Designing a nanobody against a CheY-like protein

The target is a CheY-like chemotaxis protein from Roseomonas, possibly one domain of it.

Target sequence: MCDVLVVEDQAIVRMVLVDMLEDEGLAVREAATPEDALRFMEGPAGCSVLVTDIDLGVAGMDGFVVAARGRHHTPDLSVLFLSGRPSHFNGRSYSEKERTLIKPFRREELLTAVRALLSH

Starting nanobody: QVQLQESGGGLVQAGGSLRLSCKASGIDFLLHYMTWYRQAPGKERELVALINDGGTSRTVDSVKGRFTISRDNVQNTVYLEMNNLKPEDTAVYYCNAWEIFTWEQYWGQGTQVTVSS

Computed backbone of the complex, before any changes:
């Protein structure tokens, strides 16, 4: 099964995120586009946690949209939102199944957030 | 002043091998992921392989089993061993350093690899 789906359009960031998570023994899948992420989440091999950048380079399909649509299929999906812009998170409240991280962040911050989401 | 200097590119026949090197200076090499990118004419630059600070490597599917990335932390050098080269591997190959705390990236100038049939 899958622990984490990483959605990130920048190849280096995506590969670094996958590297950090897999080194901790997590089963990780990746998607470069919101379309690929949604296609994966509609399939049978769902992941427990979605880790998604907010800006995915596709108009109308940001990380908030990906999470919302993913929850149509998996209502209890836990989500870690990533952004280089703190303003993406202004004016929003987050449930116990949601966390945010501002880029750049340390390996330990990523792992702490993901483990918390996996264990709740 | 950060410098990444690639070398080892050239012309090679299909099925042949090349080894690229990238010597880094002006960075704390042990605090960087090292990567190779390539850019074919008329195409966007694409990531090819990454090696983390601990020496674990990853490659993209199109070169898996043919390319191997490695690093020498004494010589501050990252390598790309390219085997069974194909004409579609023709590109300028760029070295990249990614600082693990700041996510700053540094780029080399590139080295040309040309694979003839």
């Amino acid at each position: 099964m899958c622990d984490v789906l990483v959605v990130e359009d920048q190849a280096i960031v995506r590969m670094v995120l996958v590297d950090m998570l897999e080194d901790e023994g997590l089963a990780v899948r990746e998607a470069a586009t919101p379309e690929d992420a949604l296609r994966f989440m509609e399939g049978p091999a769902g992941c427990s946690v979605l880790v998604t950048d907010i800006d995915l380079g596709v108009a109308g399909m940001d990380g908030f949209v990906v999470a919302a649509r993913g929850r149509h299929h998996t209502p209890d999906l836990s989500v870690l939102f990533l952004s280089g812009r703190p303003s993406h998170f202004n004016g929003r409240s987050y449930s116990e199944k949601e966390r945010t991280l501002i880029k750049p962040f340390r390996r330990e911050e990523l792992l702490t957030a993901v483990r918390a989401l996996l264990s709740h | 002043q950060v410098q990444l200097q690639e070398s080892g590119g050239g012309l090679v026949q299909a099925g042949g091998s090349l080894r690229l090197s990238c010597k880094a200076s002006g960075i704390d090499f042990l605090l960087h992921y090292m990567t190779w990118y390539r850019q074919a004419p008329g195409k966007e630059r694409e990531l090819v392989a990454l090696i983390n600070d601990g020496g674990t490597s990853r490659t993209v599917d199109s070169v898996k089993g043919r390319f191997t990335i490695s690093r020498d932390n004494v010589q501050n050098t990252v390598y790309l061993e390219m085997n069974n080269l194909k004409p579609e591997d023709t590109a300028v190959y760029y070295c990249n350093a990614w600082e693990i705390f700041t996510w700053e990236q540094y780029w080399g100038q590139g080295t040309q690899v040309t694979v003839s049939s």

Numbering runs sequentially along each chain, not by an antibody scheme. The site joins a target helix, bearing greasy Ile12, Val13, Met15 and Val16 and acidic Asp19, to the stretch from Lys103 to Arg107. All structures and outcomes here are computed, and none is confirmed by experiment.

Each mutant is built on the incumbent, the best design so far. Edited residues belong to the binder, and the residues they touch belong to the target.

Problem. In CDR2, Arg58 lies against Met15 and forms salt bridges with Asp19 and Glu22. In CDR3, Trp103 rests on Val13 and Lys103 through Phe105. Is R58E+W103F a gain or a loss for predicted binding?

Solution. Seemingly a large loss, with no reliable pose. Glutamate would face acidic neighbours and phenylalanine would cover less surface, so either could contribute.

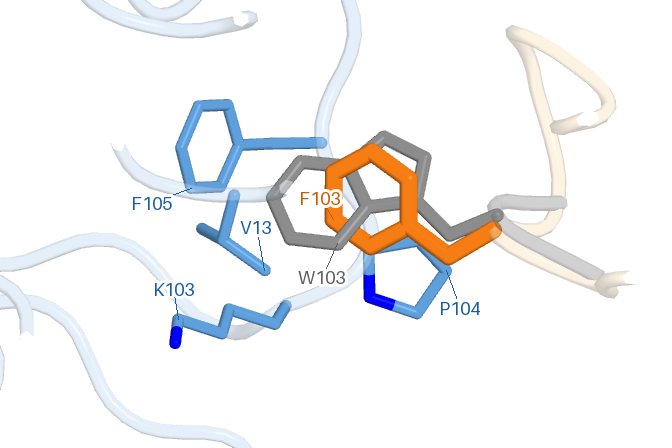
W103F laid onto the earlier pose by target Val13 and Lys103 through Phe105, with the old side chain gray, the new one orange and target residues blue. Each close-up shows one of several predicted models, with close polar atoms joined by dashes; the discussion ignores those that don't recur across predictions.

Problem. Phe101, in CDR3, leans on Arg106. What is the expected outcome of R58E+F101L, which also reverses the charge facing Asp19 and Glu22?

Solution. Binding is likely much impaired, and again no placement is convincing. The shared edit points to charge repulsion, though it is never tested alone.

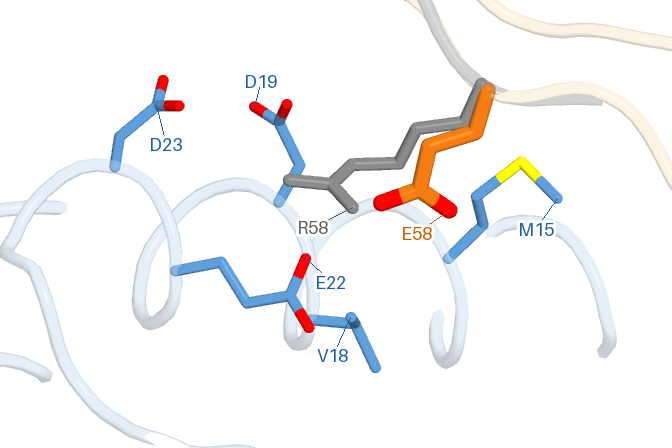
R58E laid onto the earlier pose near target Met15, Asp19 and Glu22.

Problem. Trp98, in CDR3, covers Ile12, Val13 and Val16. If we shrink it and neutralize position 58 with R58N+W98V, do we lose predicted affinity?

Solution. Yes, it falls steeply. Asn58 keeps only Met15, and Val98 reaches only Ile12. The lost salt bridges and the thinner cover on the helix are both plausible causes.

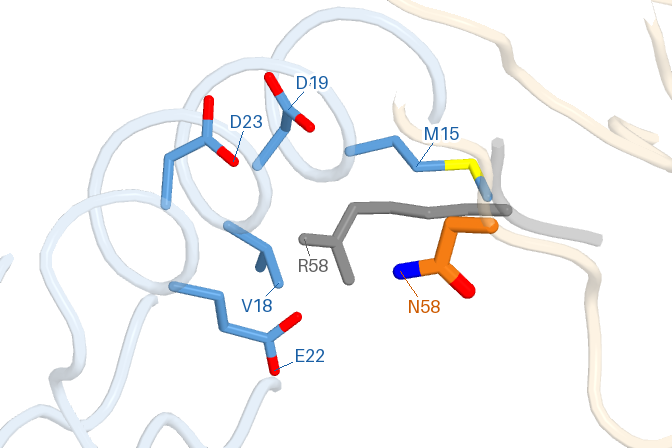
R58N beside target Met15, Asp19 and Glu22.

Problem. Take Trp98 on the helix and Phe101 against Arg106. Would you call W98F+F101N a modelled gain or loss?

Solution. Seemingly a gain, and this mutant becomes the incumbent. Phe98 still covers Ile12 and Val16, while Asn101 hydrogen-bonds to Arg106. A smaller ring may suffice on the helix, and an amide may suit the exposed arginine, but the credit cannot be divided.

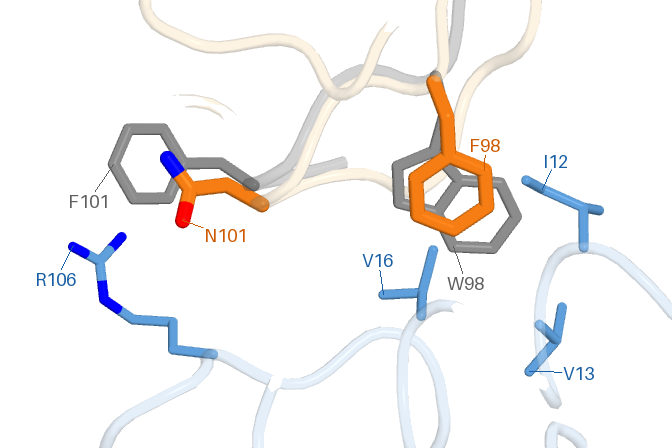
W98F+F101N with target Ile12, Val13, Val16 and Arg106.

Problem. Tyr33, in CDR1, lies on Val16 and Asp19 and hydrogen-bonds to the latter. Phe98 covers Ile12 and Val16. What should we expect from Y33R+F98Y?

Solution. Likely far weaker binding, without a trustworthy pose. Both edits bring polar groups toward greasy Val16, where burying them may be costly.

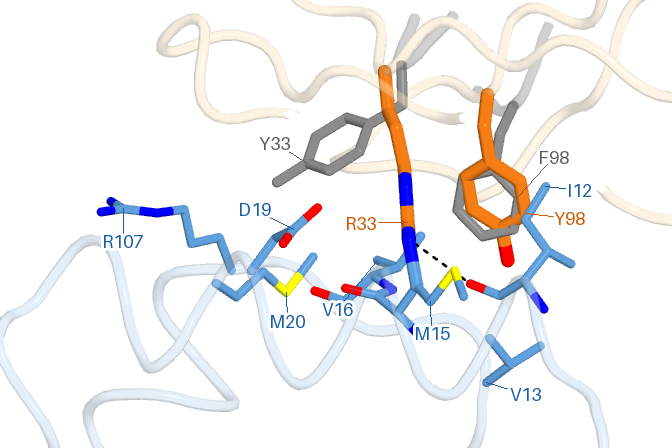
Y33R+F98Y near target Ile12, Val16 and Asp19.

Problem. Tyr33 and Arg58 both contact Asp19. Does Y33P+R58F cost us predicted affinity?

Solution. Yes, a great deal. The binder shifts, Pro33 meets Ile12, and Phe58 finds no stable partner. The binder's framework Leu47 leaves Ile12 and Met15. Proline probably cannot replace a ring that spans the helix surface.

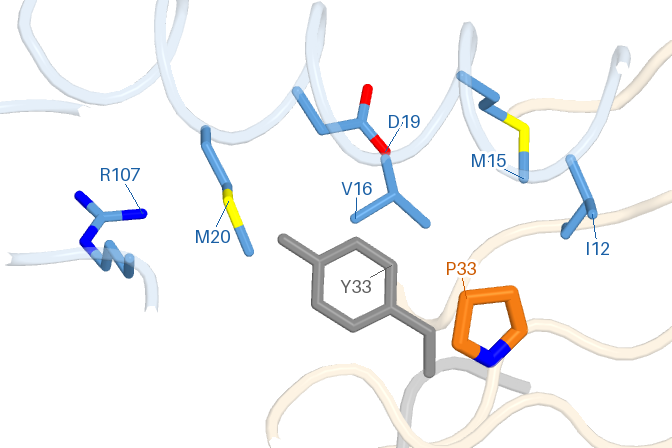
Y33P among target Ile12, Val16 and Asp19.

Problem. Thr35, in CDR1, grazes Ile12, and Asn52, in CDR2, hydrogen-bonds to Asp19. Is T35W+N52R a gain or a loss in the model?

Solution. Seemingly a heavy loss. Yet Trp35 reaches Ile12, Met15 and Val16, and Arg52 pairs with Asp19 and Asp23. Meanwhile the binder's Leu47, Leu50 and Arg58 give up contacts, so the added bulk may disturb the existing fit.

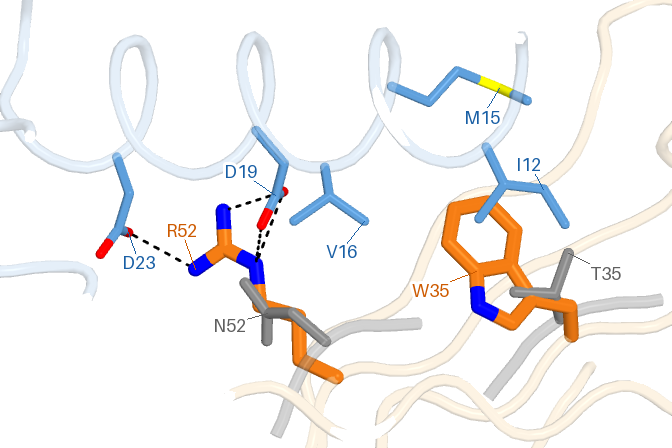
T35W+N52R with target Ile12, Met15, Val16, Asp19 and Asp23.

Problem. Neither Asp53 in CDR2 nor Glu99 in CDR3 touches the target consistently. What is the expected result of D53G+E99H?

Solution. Binding is likely improved, and we carry both edits forward. Neither new residue makes steady contact, but the binder's Asn101 now lies against Arg106 and bonds to the Arg107 backbone, while its Arg58 leaves Asp19. The effect may be indirect, through loop shape or less negative charge near an acidic helix.

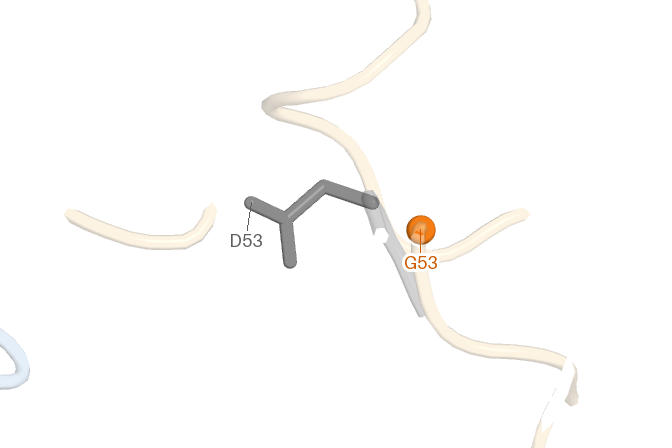
D53G, with no target residue close enough to draw.

Problem. Phe98 covers Ile12 and Val16, and Asn101 holds Arg106 and the Arg107 backbone. With F98W+N101R, does predicted affinity drop?

Solution. Yes, sharply. Trp98 touches only Ile12, and Arg101 merely brushes Pro104. Tryptophan was accommodated at the start, so suspicion leans toward placing a positive charge beside the target's arginines.

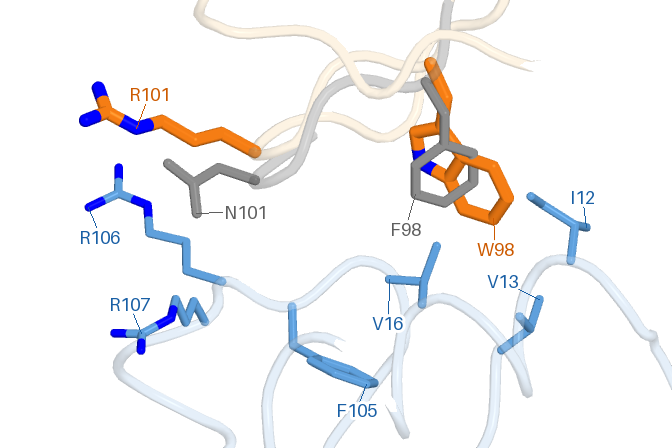
F98W+N101R near target Ile12, Val16, Arg106 and Arg107.

Problem. Tyr33 now touches Met20 as well as Val16 and Asp19. Arg58 rests on Met15 and pairs with Glu22 and Glu30. Do you predict a gain or a loss from Y33R+R58V?

Solution. Seemingly a severe loss, and the model settles on no pose. Arginine at 33 could in principle pair with Asp19, but that may not repay the loss of a flat ring on Val16.

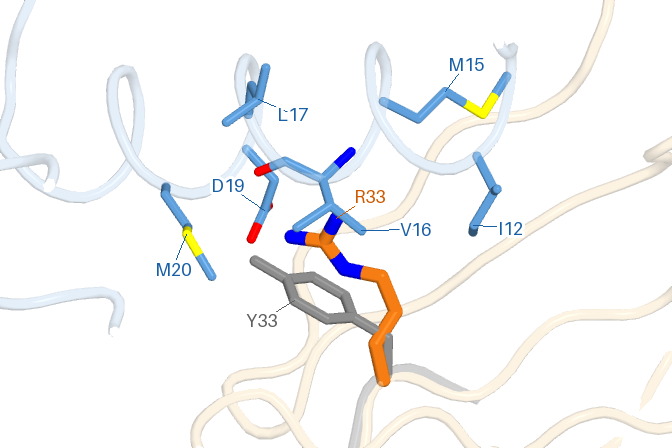
Y33R laid onto the earlier pose by target Val16, Asp19 and Met20.

Problem. Consider the same Tyr33 on the helix and Arg58 by the glutamates. What is the forecast for Y33L+R58F?

Solution. Likely much impaired. The pose moves, with Leu33 on Ile12 and Met15 and Phe58 hardly reaching Met15. The binder's Leu47 again loses Ile12 and Met15. Greasiness alone appears insufficient at 33, though the other edit may share the blame.

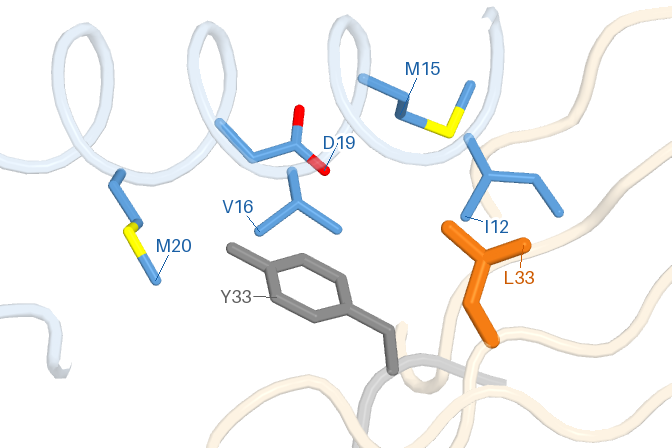
Y33L among target Ile12, Met15, Val16 and Asp19.

Problem. Asn52 bonds to Asp19, and Arg58 to Glu22 and Glu30. If we make N52H+R58L, is computed affinity lost?

Solution. Yes, it falls. His52 only skims Asp19, while Leu58 trades salt bridges for packing on Met15, Val18 and Asp19. The binder's Asn101 and Trp103 also lose their bonds to the target backbone, which suggests the disturbance spreads across the site.

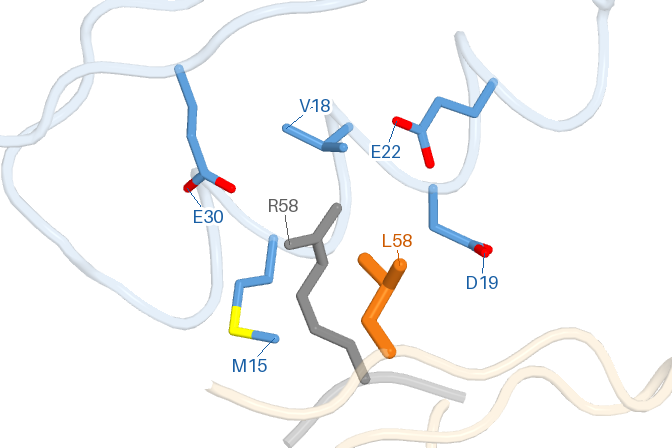
R58L with target Met15, Val18, Asp19, Glu22 and Glu30.

Problem. Asn101 bonds to the backbone of Arg107. Trp103 bonds to that of Phe105, besides covering Val13 and the loop. Is N101T+W103F a predicted gain or loss?

Solution. Seemingly a loss. Thr101 keeps Arg106 and Phe103 stays on the loop, but the backbone bonds and the Val13 contact vanish. Phenylalanine lacks the ring NH of tryptophan, and threonine may be too short.

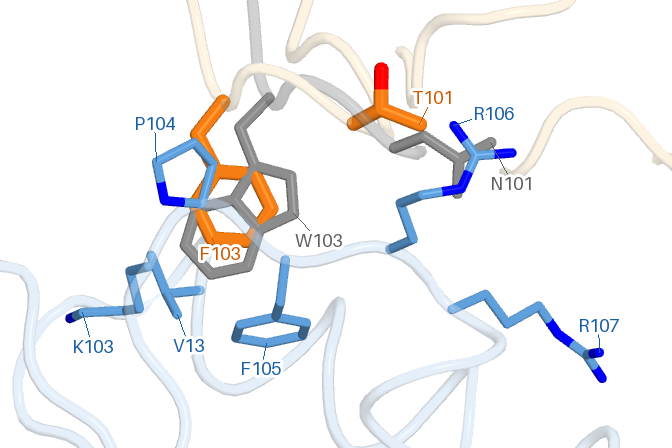
N101T+W103F beside target Val13 and Lys103 through Arg107.

Problem. Phe98 covers Ile12 and Val16, while Ile100, also in CDR3, grazes Met20, Phe105 and Arg107. What outcome is expected for F98V+I100V?

Solution. Binding is likely far weaker. Val98 again reaches only Ile12, Val100 remains peripheral, and the binder's Asn101 and Trp103 lose their backbone bonds. A ring at 98 may both cover the helix and brace CDR3.

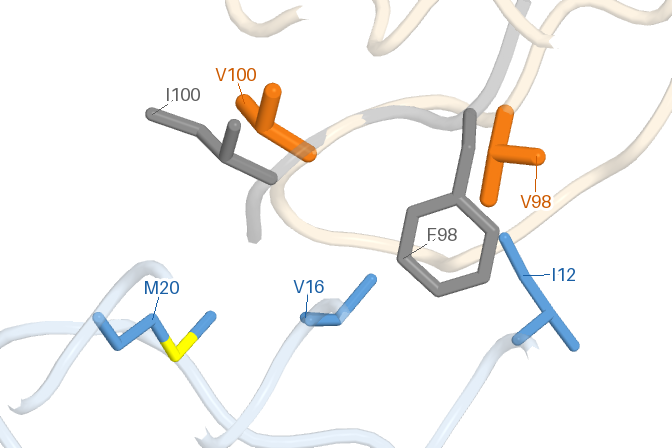
F98V+I100V near target Ile12, Val16 and Met20.

Problem. Tyr33 sits on the helix, and Trp103 spans Val13 and the loop. Do we lose modelled affinity with Y33L+W103Y?

Solution. Yes, heavily, and no dependable pose remains. Leucine has already accompanied a loss at 33, and tyrosine may not reproduce the bond to the Phe105 backbone.

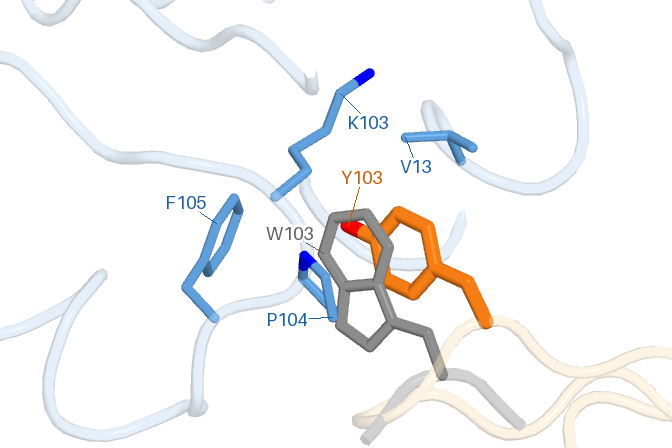
W103Y by target Val13 and Lys103 through Phe105.

Problem. Tyr33 bonds to Asp19, and Trp103 to Phe105. Y33T+W103Q offers other hydrogen-bonding groups at both. Is it a gain or a loss in prediction?

Solution. Seemingly a large loss, with the placement uncertain. Polar groups apparently cannot stand in for the broad surfaces of these rings.

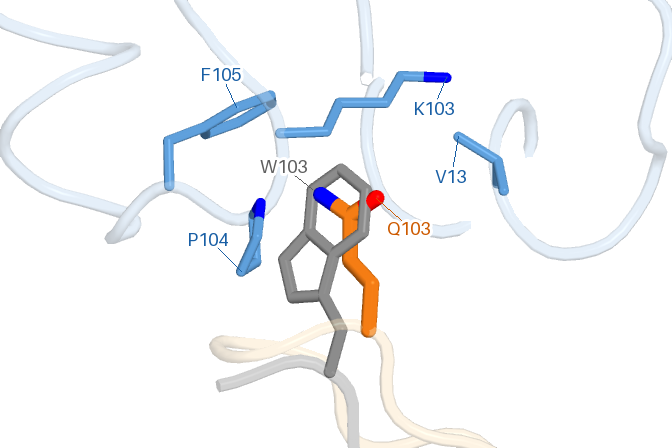
W103Q by target Val13 and Lys103 through Phe105.

Problem. Asn52 hydrogen-bonds to Asp19, and Ile100 lightly touches Met20, Phe105 and Arg107. What do we expect of N52A+I100E?

Solution. Binding is likely improved, giving a new incumbent. Ala52 only grazes Asp19, and Glu100 keeps the same faint contacts, so the contacts do not explain the gain. Glutamate may benefit from nearby Arg107, although no salt bridge appears. The bond from Asn52 is dispensable in this combination.

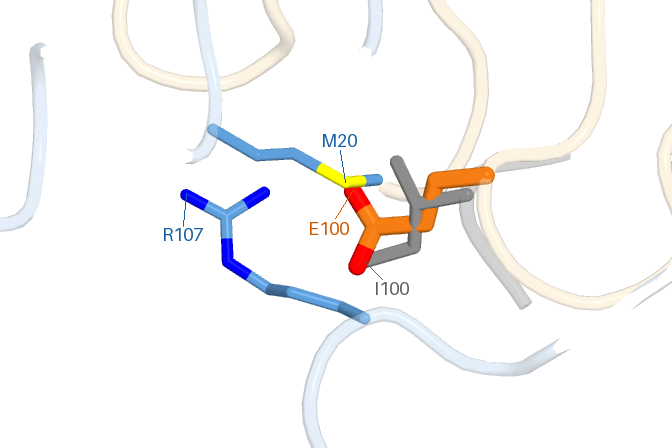
I100E near target Met20 and Arg107.

Problem. Leu50, in CDR2, skims Ile12, Met15 and Val16, and Asn101 holds Arg106 and the Arg107 backbone. Does L50Y+N101H lower predicted affinity?

Solution. Yes, it falls. Tyr50 settles on Met15 and Asp19, and His101 bonds to Arg106, but the link to the Arg107 backbone is gone. That link may be worth more than the added packing, or tyrosine may crowd the helix.

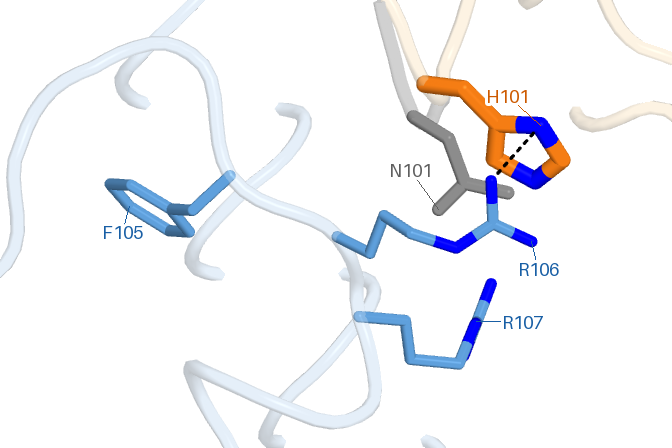
N101H beside target Phe105, Arg106 and Arg107.

Problem. Tyr33 lies on Val16 and bonds to Asp19, while Arg58 now pairs only with Glu30. Would you predict a gain or a loss for Y33F+R58S?

Solution. Seemingly neither, so the incumbent stays. Phe33 covers Val16, Asp19 and Met20, Ser58 brushes Met15, and the binder's Thr56 picks up a hydrogen bond to Asp19. This suggests that the ring at 33 matters more than its hydroxyl. Arg58 is replaceable here, so earlier losses involving it may owe much to the partner edits, the particular replacements or the earlier setting.

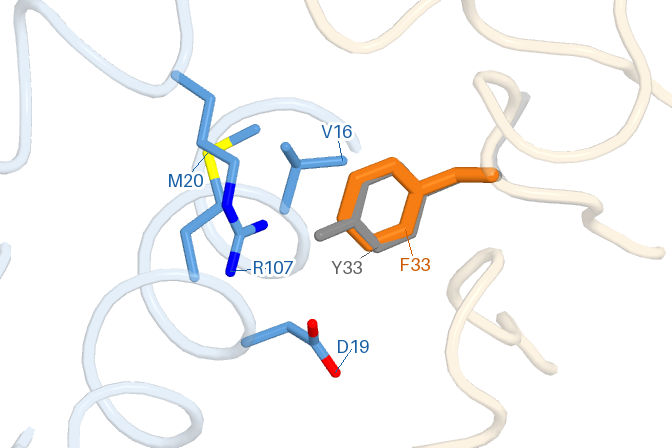
Y33F with target Val16, Asp19 and Met20.

The best design carries N52A+D53G+W98F+E99H+I100E+F101N. It is predicted to bind far better than the start, with a confidently modelled interface.

Final sequence: QVQLQESGGGLVQAGGSLRLSCKASGIDFLLHYMTWYRQAPGKERELVALIAGGGTSRTVDSVKGRFTISRDNVQNTVYLEMNNLKPEDTAVYYCNAFHENTWEQYWGQGTQVTVSS

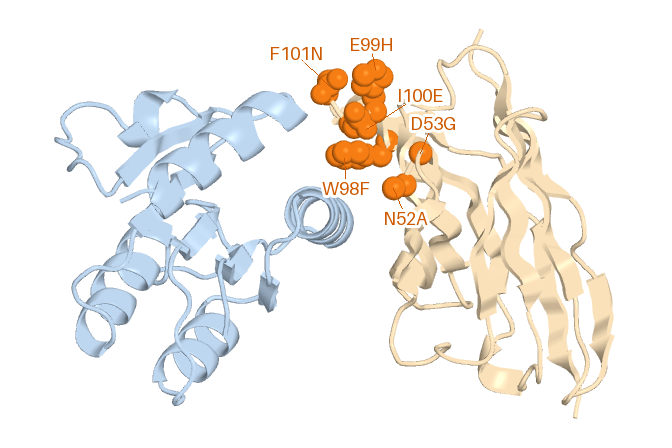
The whole final complex, with the target pale blue, the binder pale orange and the changed side chains as orange spheres.

What does this target want? On its helix, the predictions favor aromatic cover: tyrosine or phenylalanine at binder position 33 over Val16 and Asp19, and phenylalanine at 98 over Ile12 and Val16. The binder's Leu47, never edited, adds packing on Ala11, Ile12 and Met15. Along the target's loop, they favor tryptophan at 103 and asparagine at 101, which bond to the backbones of Phe105 and Arg107.

At the edge, binder position 58 can carry an arginine paired with target Glu30, though serine serves alongside Phe33. Small residues at binder positions 52 and 53, histidine at 99 and glutamate at 100 accompany predicted gains while making little direct contact.

The predictions argue against removing the rings at binder positions 33 and 98, replacing Trp103, putting an acid at 58 or arginine at 101, and adding bulk at 35, 50 or 52. Because the edits come in pairs, these lessons are inferences from patterns across mutants.